Engineer: The target is a cytosolic protein from Bacillales, possibly one domain of it: MRFIDEVYELYRGHFNGDEEDITAVVVGILAEQSRDDLLDLVEEMDEEELFHMLATYMIEVMKRKVAMEDEHFPTSIMH

The starting design is a 79-residue minibinder: SLPDEALMEEIKEEFRARLKETVENGGTNADLKAVFEEFMAYLDQLAAENPGDEDLQRAIHQAKINLPAIVAVVMKRNS

Computed backbone of the complex, before any changes:
């Protein structure tokens, strides 16, 4: 049984699927993990899960880099 | 309120102590889950005994969100 499946078993029956509660439980659990603990969780992920996680992260990083470049060289400011 | 928050902290400390004792006695992750279910039921009973006390209801809800985080860390380390 994967860690996320165990987390779901702890969650079910006590909470009603409210997104705020899901977020609070997940973030609370992850905040207690060391770097090595987090890497162990990554090892449980399959290729599709890994692809989606990395793609989401890299897209957000690229967006932030583009936004920072626009702030440094603002070409759209007319004032 | 401060008394409600102090009560929740006391309950969480008892929970941590029970989990530690369970691990020291050679308990399994199933045993840790059983402790978690007992404390969730205790919090549910406390909420049911105090209808209309909105501050206590909020404090109990927050504690119920925290218990999965506490037990999940112990279960991961006990694996």
């Amino acid at each position: 049984m994967r860690f996320i499946d165990e987390v779901y078993e702890l969650y079910r029956g006590h909470f009603n699927g409210d997104e705020e509660d899901i977020t609070a439980v997940v973030v609370g659990i992850l905040a207690e993990q060391s770097r090595d603990d987090l890497l162990d969780l990554v090892e449980e992920m399959d290729e599709e899960e890994l692809f989606h996680m990395l793609a989401t992260y890299m897209i957000e990083v690229m967006k932030r880099k583009v936004a920072m470049e626009d702030e440094h060289f603002p070409t759209s400011i007319m004032h | 309120s401060l008394p409600d928050e102090a009560l929740m902290e006391e309950i969480k400390e008892e929970f941590r102590a029970r989990l530690k004792e369970t691990v020291e006695n050679g308990g399994t992750n199933a045993d840790l889950k059983a402790v978690f279910e007992e404390f969730m039921a205790y919090l549910d009973q406390l909420a049911a005994e105090n209808p209309g006390d909105e501050d206590l209801q909020r404090a109990i809800h927050q504690a119920k969100i925290n218990l999965p985080a506490i037990v999940a860390v112990v279960m991961k380390r006990n694996s």

What does the site look like?

Analyst: Every structure here is a computed model, and every binding outcome is a prediction from those models rather than a measurement. The target offers hydrophobic side chains on helices (F3, L10, A24, V25, I29), a loop carrying H14 and F15, and acidic residues including E6, D21, E32 and D37. The binder meets them with helices 2 and 3. We compare each mutant with the reference, the best design so far.

Engineer: Take E37L/A72G. Binder E37, on helix 2, hydrogen-bonds to target H14, and A72, on helix 3, rests against target F3. Does the pair hurt or help binding?

Analyst: It hurts badly in the prediction, so the starting design stays. No reliable bound arrangement emerges. Leucine cannot make that hydrogen bond and glycine tends to loosen helices, so either could be responsible.

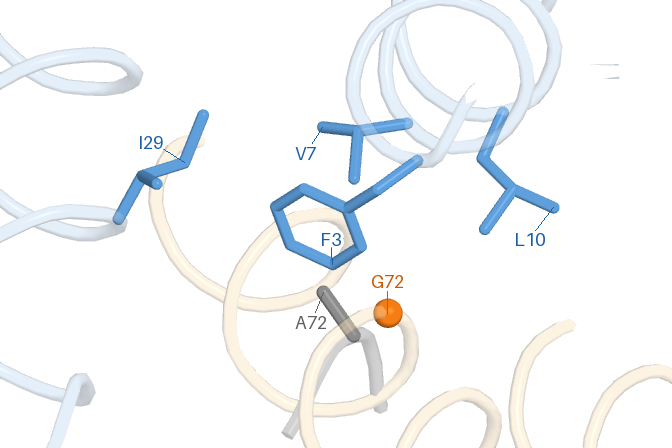
Binder A72G near target F3, V7, L10 and I29, with the old side chain gray, the new one orange and target residues blue. Here and below, any dashes link polar atoms that lie close in one sampled model; the description keeps to bonds found in a majority of the models.

Engineer: On helix 3, K64 touches target F15, and I65 touches target A24 and V25. Where does K64R/I65E land relative to the reference?

Analyst: On par in the models, and it isn't kept. R64 hydrogen-bonds to the backbone of target H14, while E65 retains target A24 but brings negative charge near target D21. A gain and a penalty may cancel.

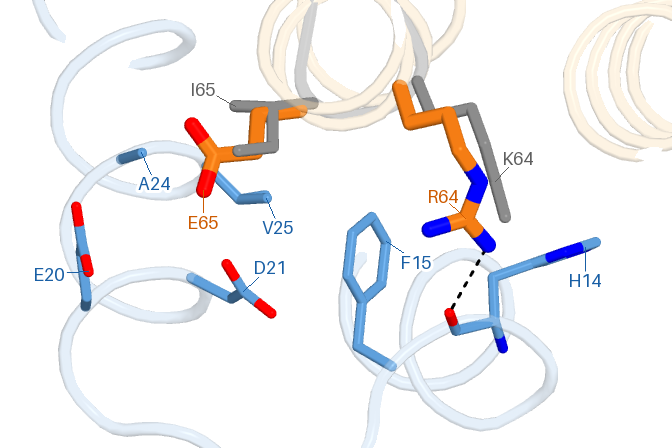
Binder K64R/I65E beside target H14, F15, D21, A24 and V25.

Engineer: On the same helix, H61 hydrogen-bonds to target D21 and A69 meets target I29. Does H61N/A69L do anything to binding?

Analyst: Yes, it is predicted to weaken it, so both are dropped. N61 has no lasting contact, L69 reaches target I29 and E32, and binder M40 loses target F15. The missing hydrogen bond may matter, but the two mutations aren't separated.

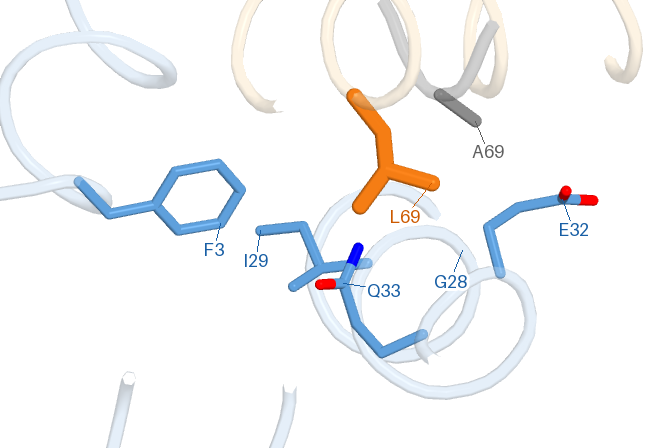
Binder A69L with target F3, G28, I29 and E32.

Engineer: V73, late in helix 3, lies against target E32. How would you categorise V73K?

Analyst: As affinity-enhancing in the prediction, and it becomes the reference. Lysine keeps that contact and adds a salt bridge to target E32, the likely source of the gain. Elsewhere, binder K33, K64 and P68 pick up target E9, the H14 backbone and V25 respectively, while binder A72 loses target F3.

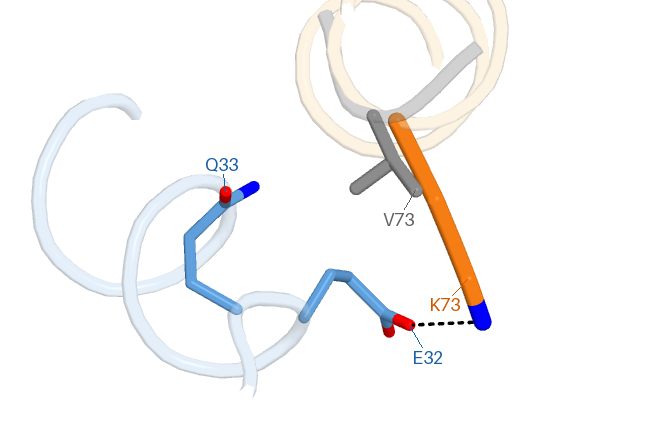
Binder V73K beside target E32 and Q33.

Engineer: M75, also on helix 3, only grazes target E6 and L10. Could M75R weaken the interaction?

Analyst: Yes, weaker binding is expected, so methionine stays. Arginine skims the same residues without forming a salt bridge to target E6, and binder K64 loses its hydrogen bond. An unpaired charge beside target L10 may be unfavorable, though the contacts explain little.

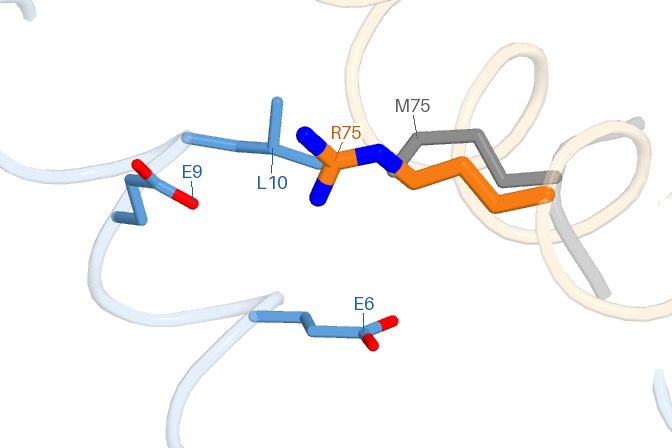
Binder M75R near target E6, E9 and L10.

Engineer: D53 sits in a binder loop with no stable target contact. Does D53N hurt or help?

Analyst: Neither, by the prediction, and the reference stands. Asparagine makes no lasting contact either, so removing this charge probably goes unnoticed at the interface.

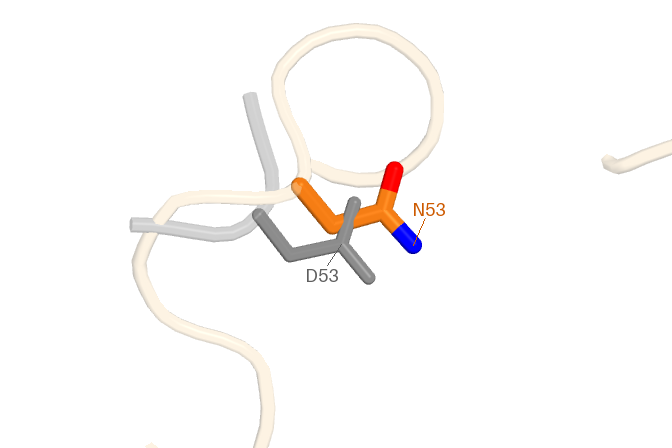
Binder D53N, with no target residue close enough to draw.

Engineer: R16I/K73V changes R16, on helix 1 and off the interface, and K73, which pairs with target E32. Where does it land?

Analyst: Below the reference in predicted binding, so it is set aside. I16 stays clear of the target, and V73 merely brushes target E32 and Q33. The salt bridge and the other contacts gained with lysine disappear. Since this undoes V73K, position 73 is the likelier cause.

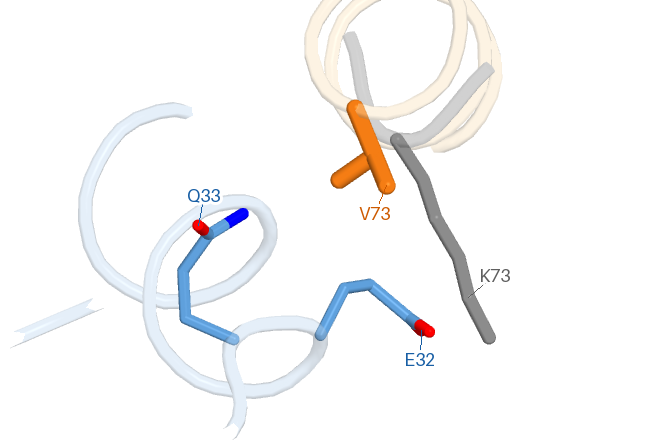
Binder K73V beside target E32 and Q33.

Engineer: P68, within helix 3, contacts target F15, V25 and I29. Does P68L affect binding at all?

Analyst: Yes, it strengthens the modelled binding and is carried forward. Leucine spans target L10, Y11, F15 and V25, and binder H61 and I65 also gain target F15. It probably fills this hydrophobic patch better, and replacing proline may steady the helix. The gain comes even though binder K73 loses its salt bridge and K64 its hydrogen bond.

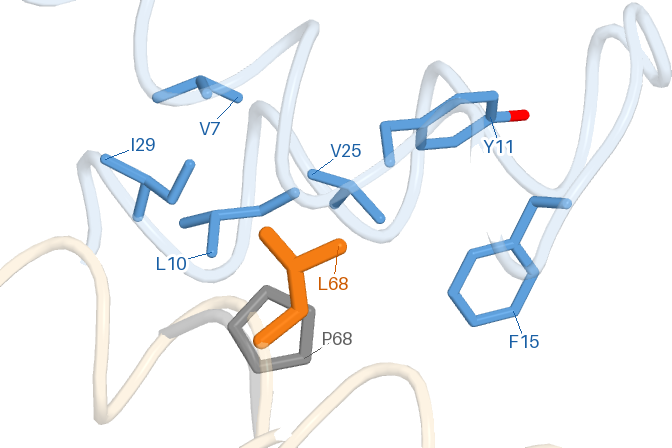
Binder P68L among target L10, Y11, F15, V25 and I29.

Engineer: Binder A6, on helix 1, has no regular partner on the target. Is A6E affinity-enhancing, reducing or neutral?

Analyst: Affinity-neutral as computed, so it isn't adopted. The glutamate also finds no partner, and presumably sits too far from the target's acidic residues to be repelled.

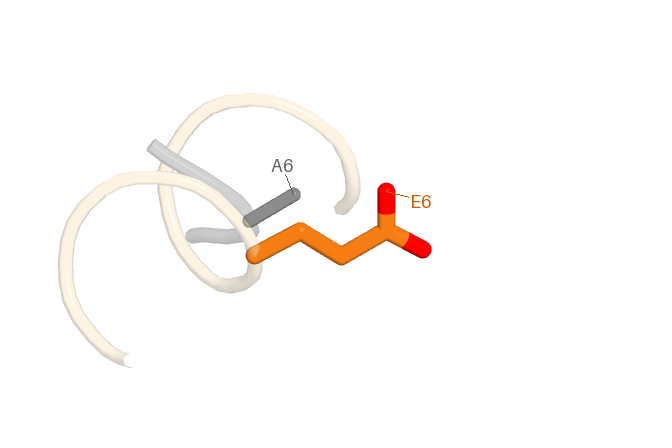
Binder A6E, with no target residue within drawing range.

Engineer: Binder A69 now sits against target G28 and I29. Could A69S weaken the interaction?

Analyst: Unlikely; predicted binding stays similar, and the reference is unchanged. Serine keeps both contacts and hydrogen-bonds to the backbone of target V25. That bond may only repay the cost of taking a hydroxyl out of water.

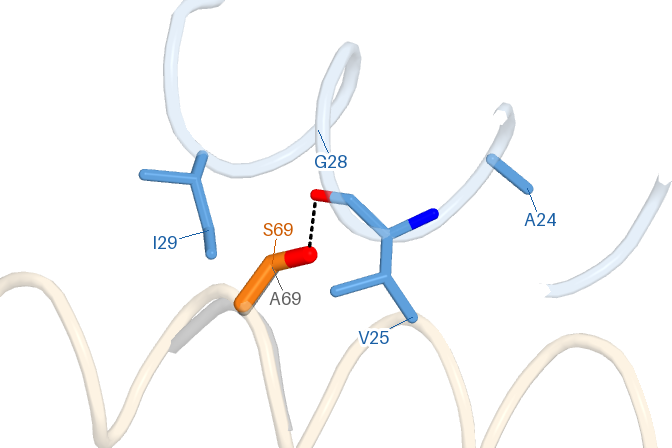
Binder A69S with target A24, V25, G28 and I29.

Engineer: In this reference, M75 leans on target E6 and L10. Does M75L help or hurt?

Analyst: Neither, according to the models, so M75 remains. Leucine touches only target E6. Binder K33 gains a salt bridge to that glutamate, while K33 and V71 lose target L10. These shifts may offset one another.

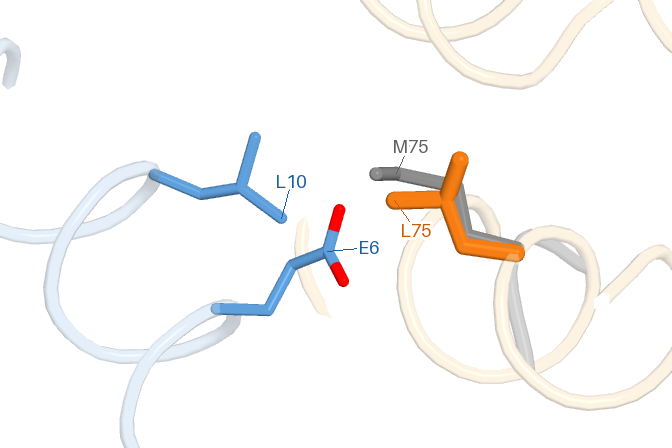
Binder M75L next to target E6 and L10.

Engineer: Binder L68 covers target L10, Y11, F15 and V25. K73 now touches target I29 and hydrogen-bonds to the backbone of target G28 and A31. Where does L68A/K73V fall?

Analyst: Below the reference in computed binding, and it is discarded. A68 reaches only target F15, while V73 touches target I29 and E32 without the hydrogen bonds. Lost hydrophobic coverage at 68 would fit the P68L result, though both mutations may contribute.

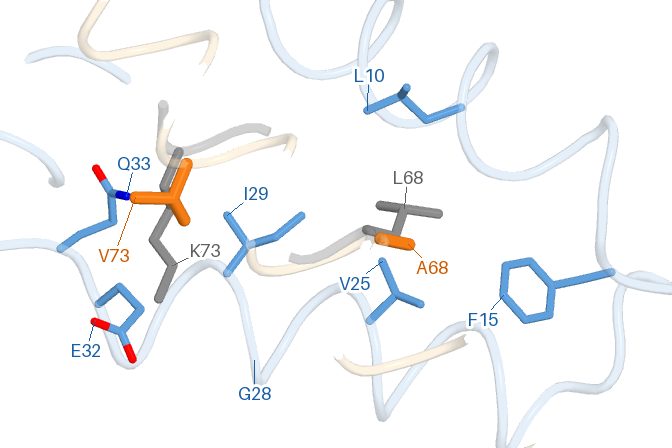
Binder L68A/K73V with target L10, F15, V25, I29 and E32.

Engineer: Binder K64 lies along target F15. Does K64A do anything to binding?

Analyst: Not really; it is predicted to be neutral, and lysine stays. Alanine still touches target F15, suggesting that neither the long chain nor the charge is needed here.

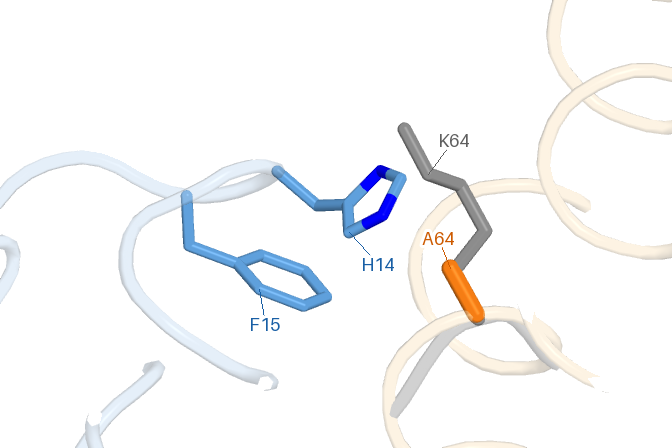
Binder K64A beside target H14 and F15.

Engineer: Binder A72 nestles against target F3 and I29. Which category does A72E belong in?

Analyst: Affinity-reducing, by a large predicted margin, so alanine stays. Glutamate presses against target F3 and L10 with its charge near target E6, and binder K76 loses target F3 and L41. Crowding an acid into a hydrophobic spot beside another acid probably explains the drop.

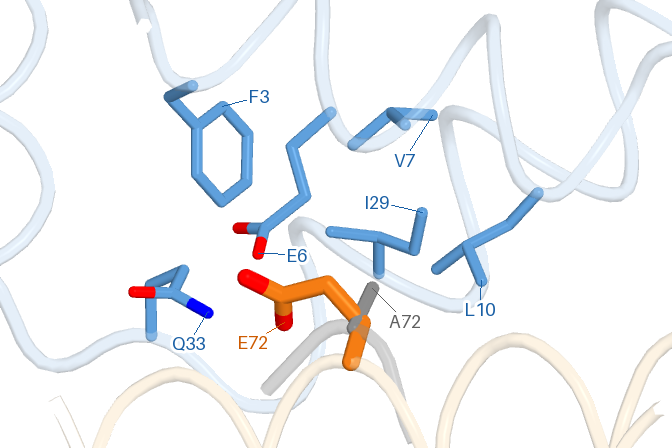
Binder A72E among target F3, E6, L10 and I29.

Engineer: M40, on helix 2, contacts target H14 and F15, and K73 bonds to the target backbone at G28 and A31. Could M40S/K73V weaken the interaction?

Analyst: Unlikely; the models put it about level, and the reference holds. S40 hardly reaches target H14, and V73 lies against target I29 and E32. New contacts may compensate, including a hydrogen bond from binder R77 to the backbone of target E32. Lysine at 73 may also matter less now that its salt bridge is gone.

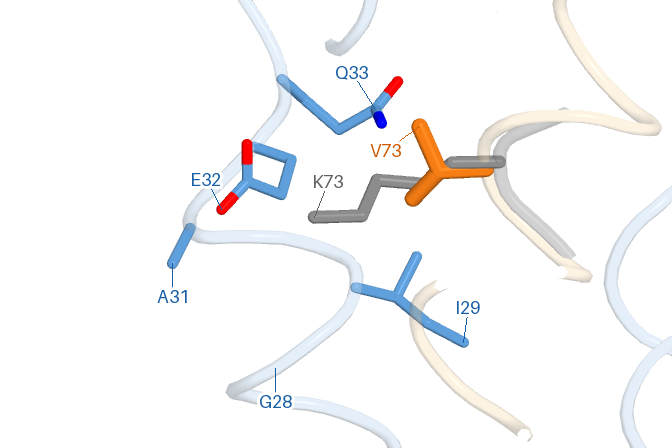
Binder K73V near target G28, I29, A31 and E32.

Engineer: F36, on helix 2, sets its ring against target L10 and H14. Does F36A hurt or help?

Analyst: It hurts predicted binding severely and is rejected. Alanine has no lasting contact, and binder M40, V71 and M75 lose target F15, L10 and E6 respectively. The ring seems both to cover target surface and to help seat the two helices.

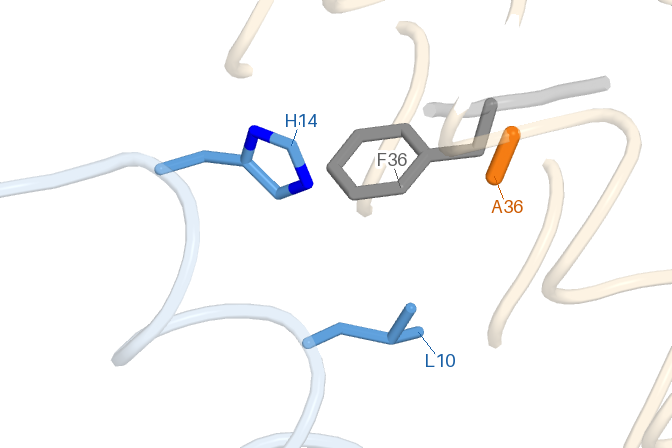
Binder F36A facing target L10 and H14.

Engineer: L2, on helix 1, is off the interface, while A69 touches target G28 and I29. Where does L2E/A69I land?

Analyst: Above the reference in predicted binding, so both mutations are carried forward. E2 stays clear of the target. I69 keeps alanine's contacts and adds target V25, and binder I65 gains target D21. Fuller hydrophobic packing at 69 is a plausible reason, but neither mutation is tested alone.

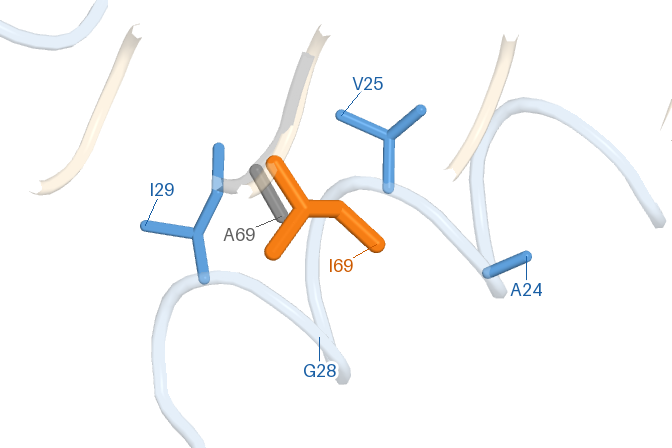
Binder A69I with target A24, V25, G28 and I29.

Engineer: Binder E37 still touches target H14 and hydrogen-bonds to it. Does E37H change binding at all?

Analyst: Not appreciably in the prediction, so glutamate stays. Histidine also hydrogen-bonds to target H14, which suggests that the bond matters more than the negative charge.

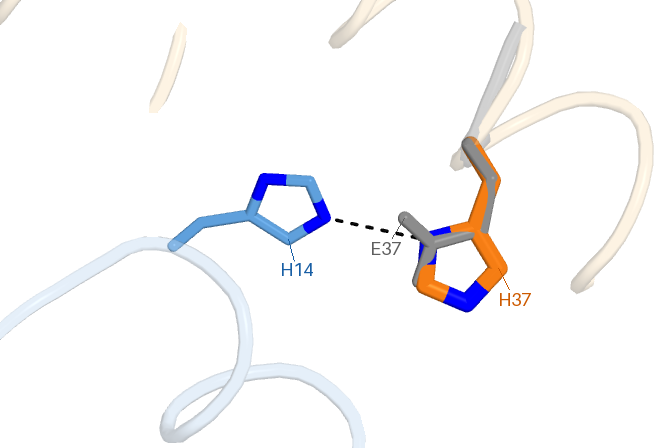
Binder E37H beside target H14.

Engineer: K73H replaces the lysine that touches target I29 and bonds to the target backbone at G28 and A31. How would you categorise it?

Analyst: As affinity-neutral in the models, and it isn't kept. Histidine only skims target E32 and Q33, so those backbone bonds apparently add little in this design.

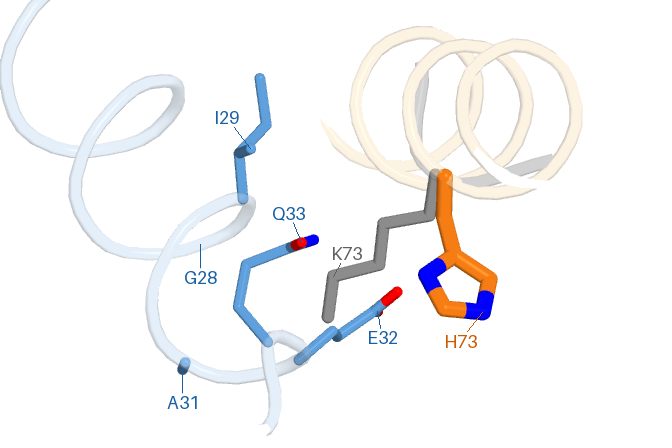
Binder K73H near target G28, I29, A31, E32 and Q33.

Engineer: Which design is best overall?

Analyst: The one carrying L2E/P68L/A69I/V73K, with a confidently modelled interface and far better predicted binding than the start: SEPDEALMEEIKEEFRARLKETVENGGTNADLKAVFEEFMAYLDQLAAENPGDEDLQRAIHQAKINLLIIVAKVMKRNS

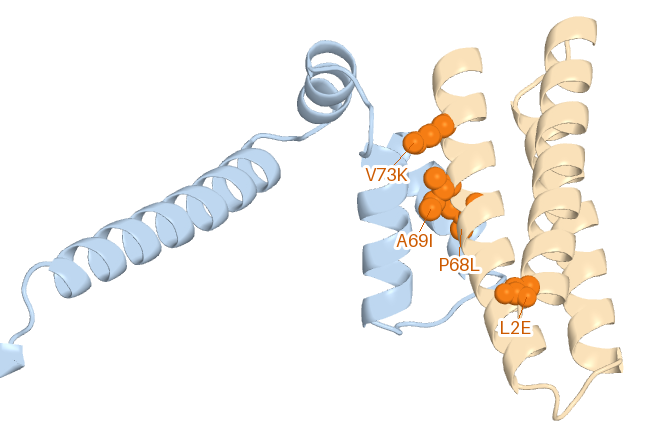
The final complex, with the target pale blue, the binder pale orange and side chains that differ from the start as orange spheres.

Engineer: So what does this target want from a binder?

Analyst: The predictions favor a hydrophobic core with side chains sized to fit. That means a large ring such as F36 against target L10 and H14, leucine at 68 across target L10, Y11, F15 and V25, and a small nonpolar alanine at 72 by target F3 and I29. Isoleucine at 69 appears to extend this core, although its gain comes paired with L2E.

Around the core, they favor polar partners: a hydrogen-bonding residue at 37 for target H14, possibly histidine at 61 for target D21, and lysine at 73, which helps at first but later looks replaceable. Binder positions 6, 53 and 64 tolerate the changes tried, and 75 accepts leucine. The models argue most strongly against cutting F36 down to alanine or putting an acid at 72, and also against arginine at 75 and the pairs E37L/A72G, H61N/A69L and L68A/K73V.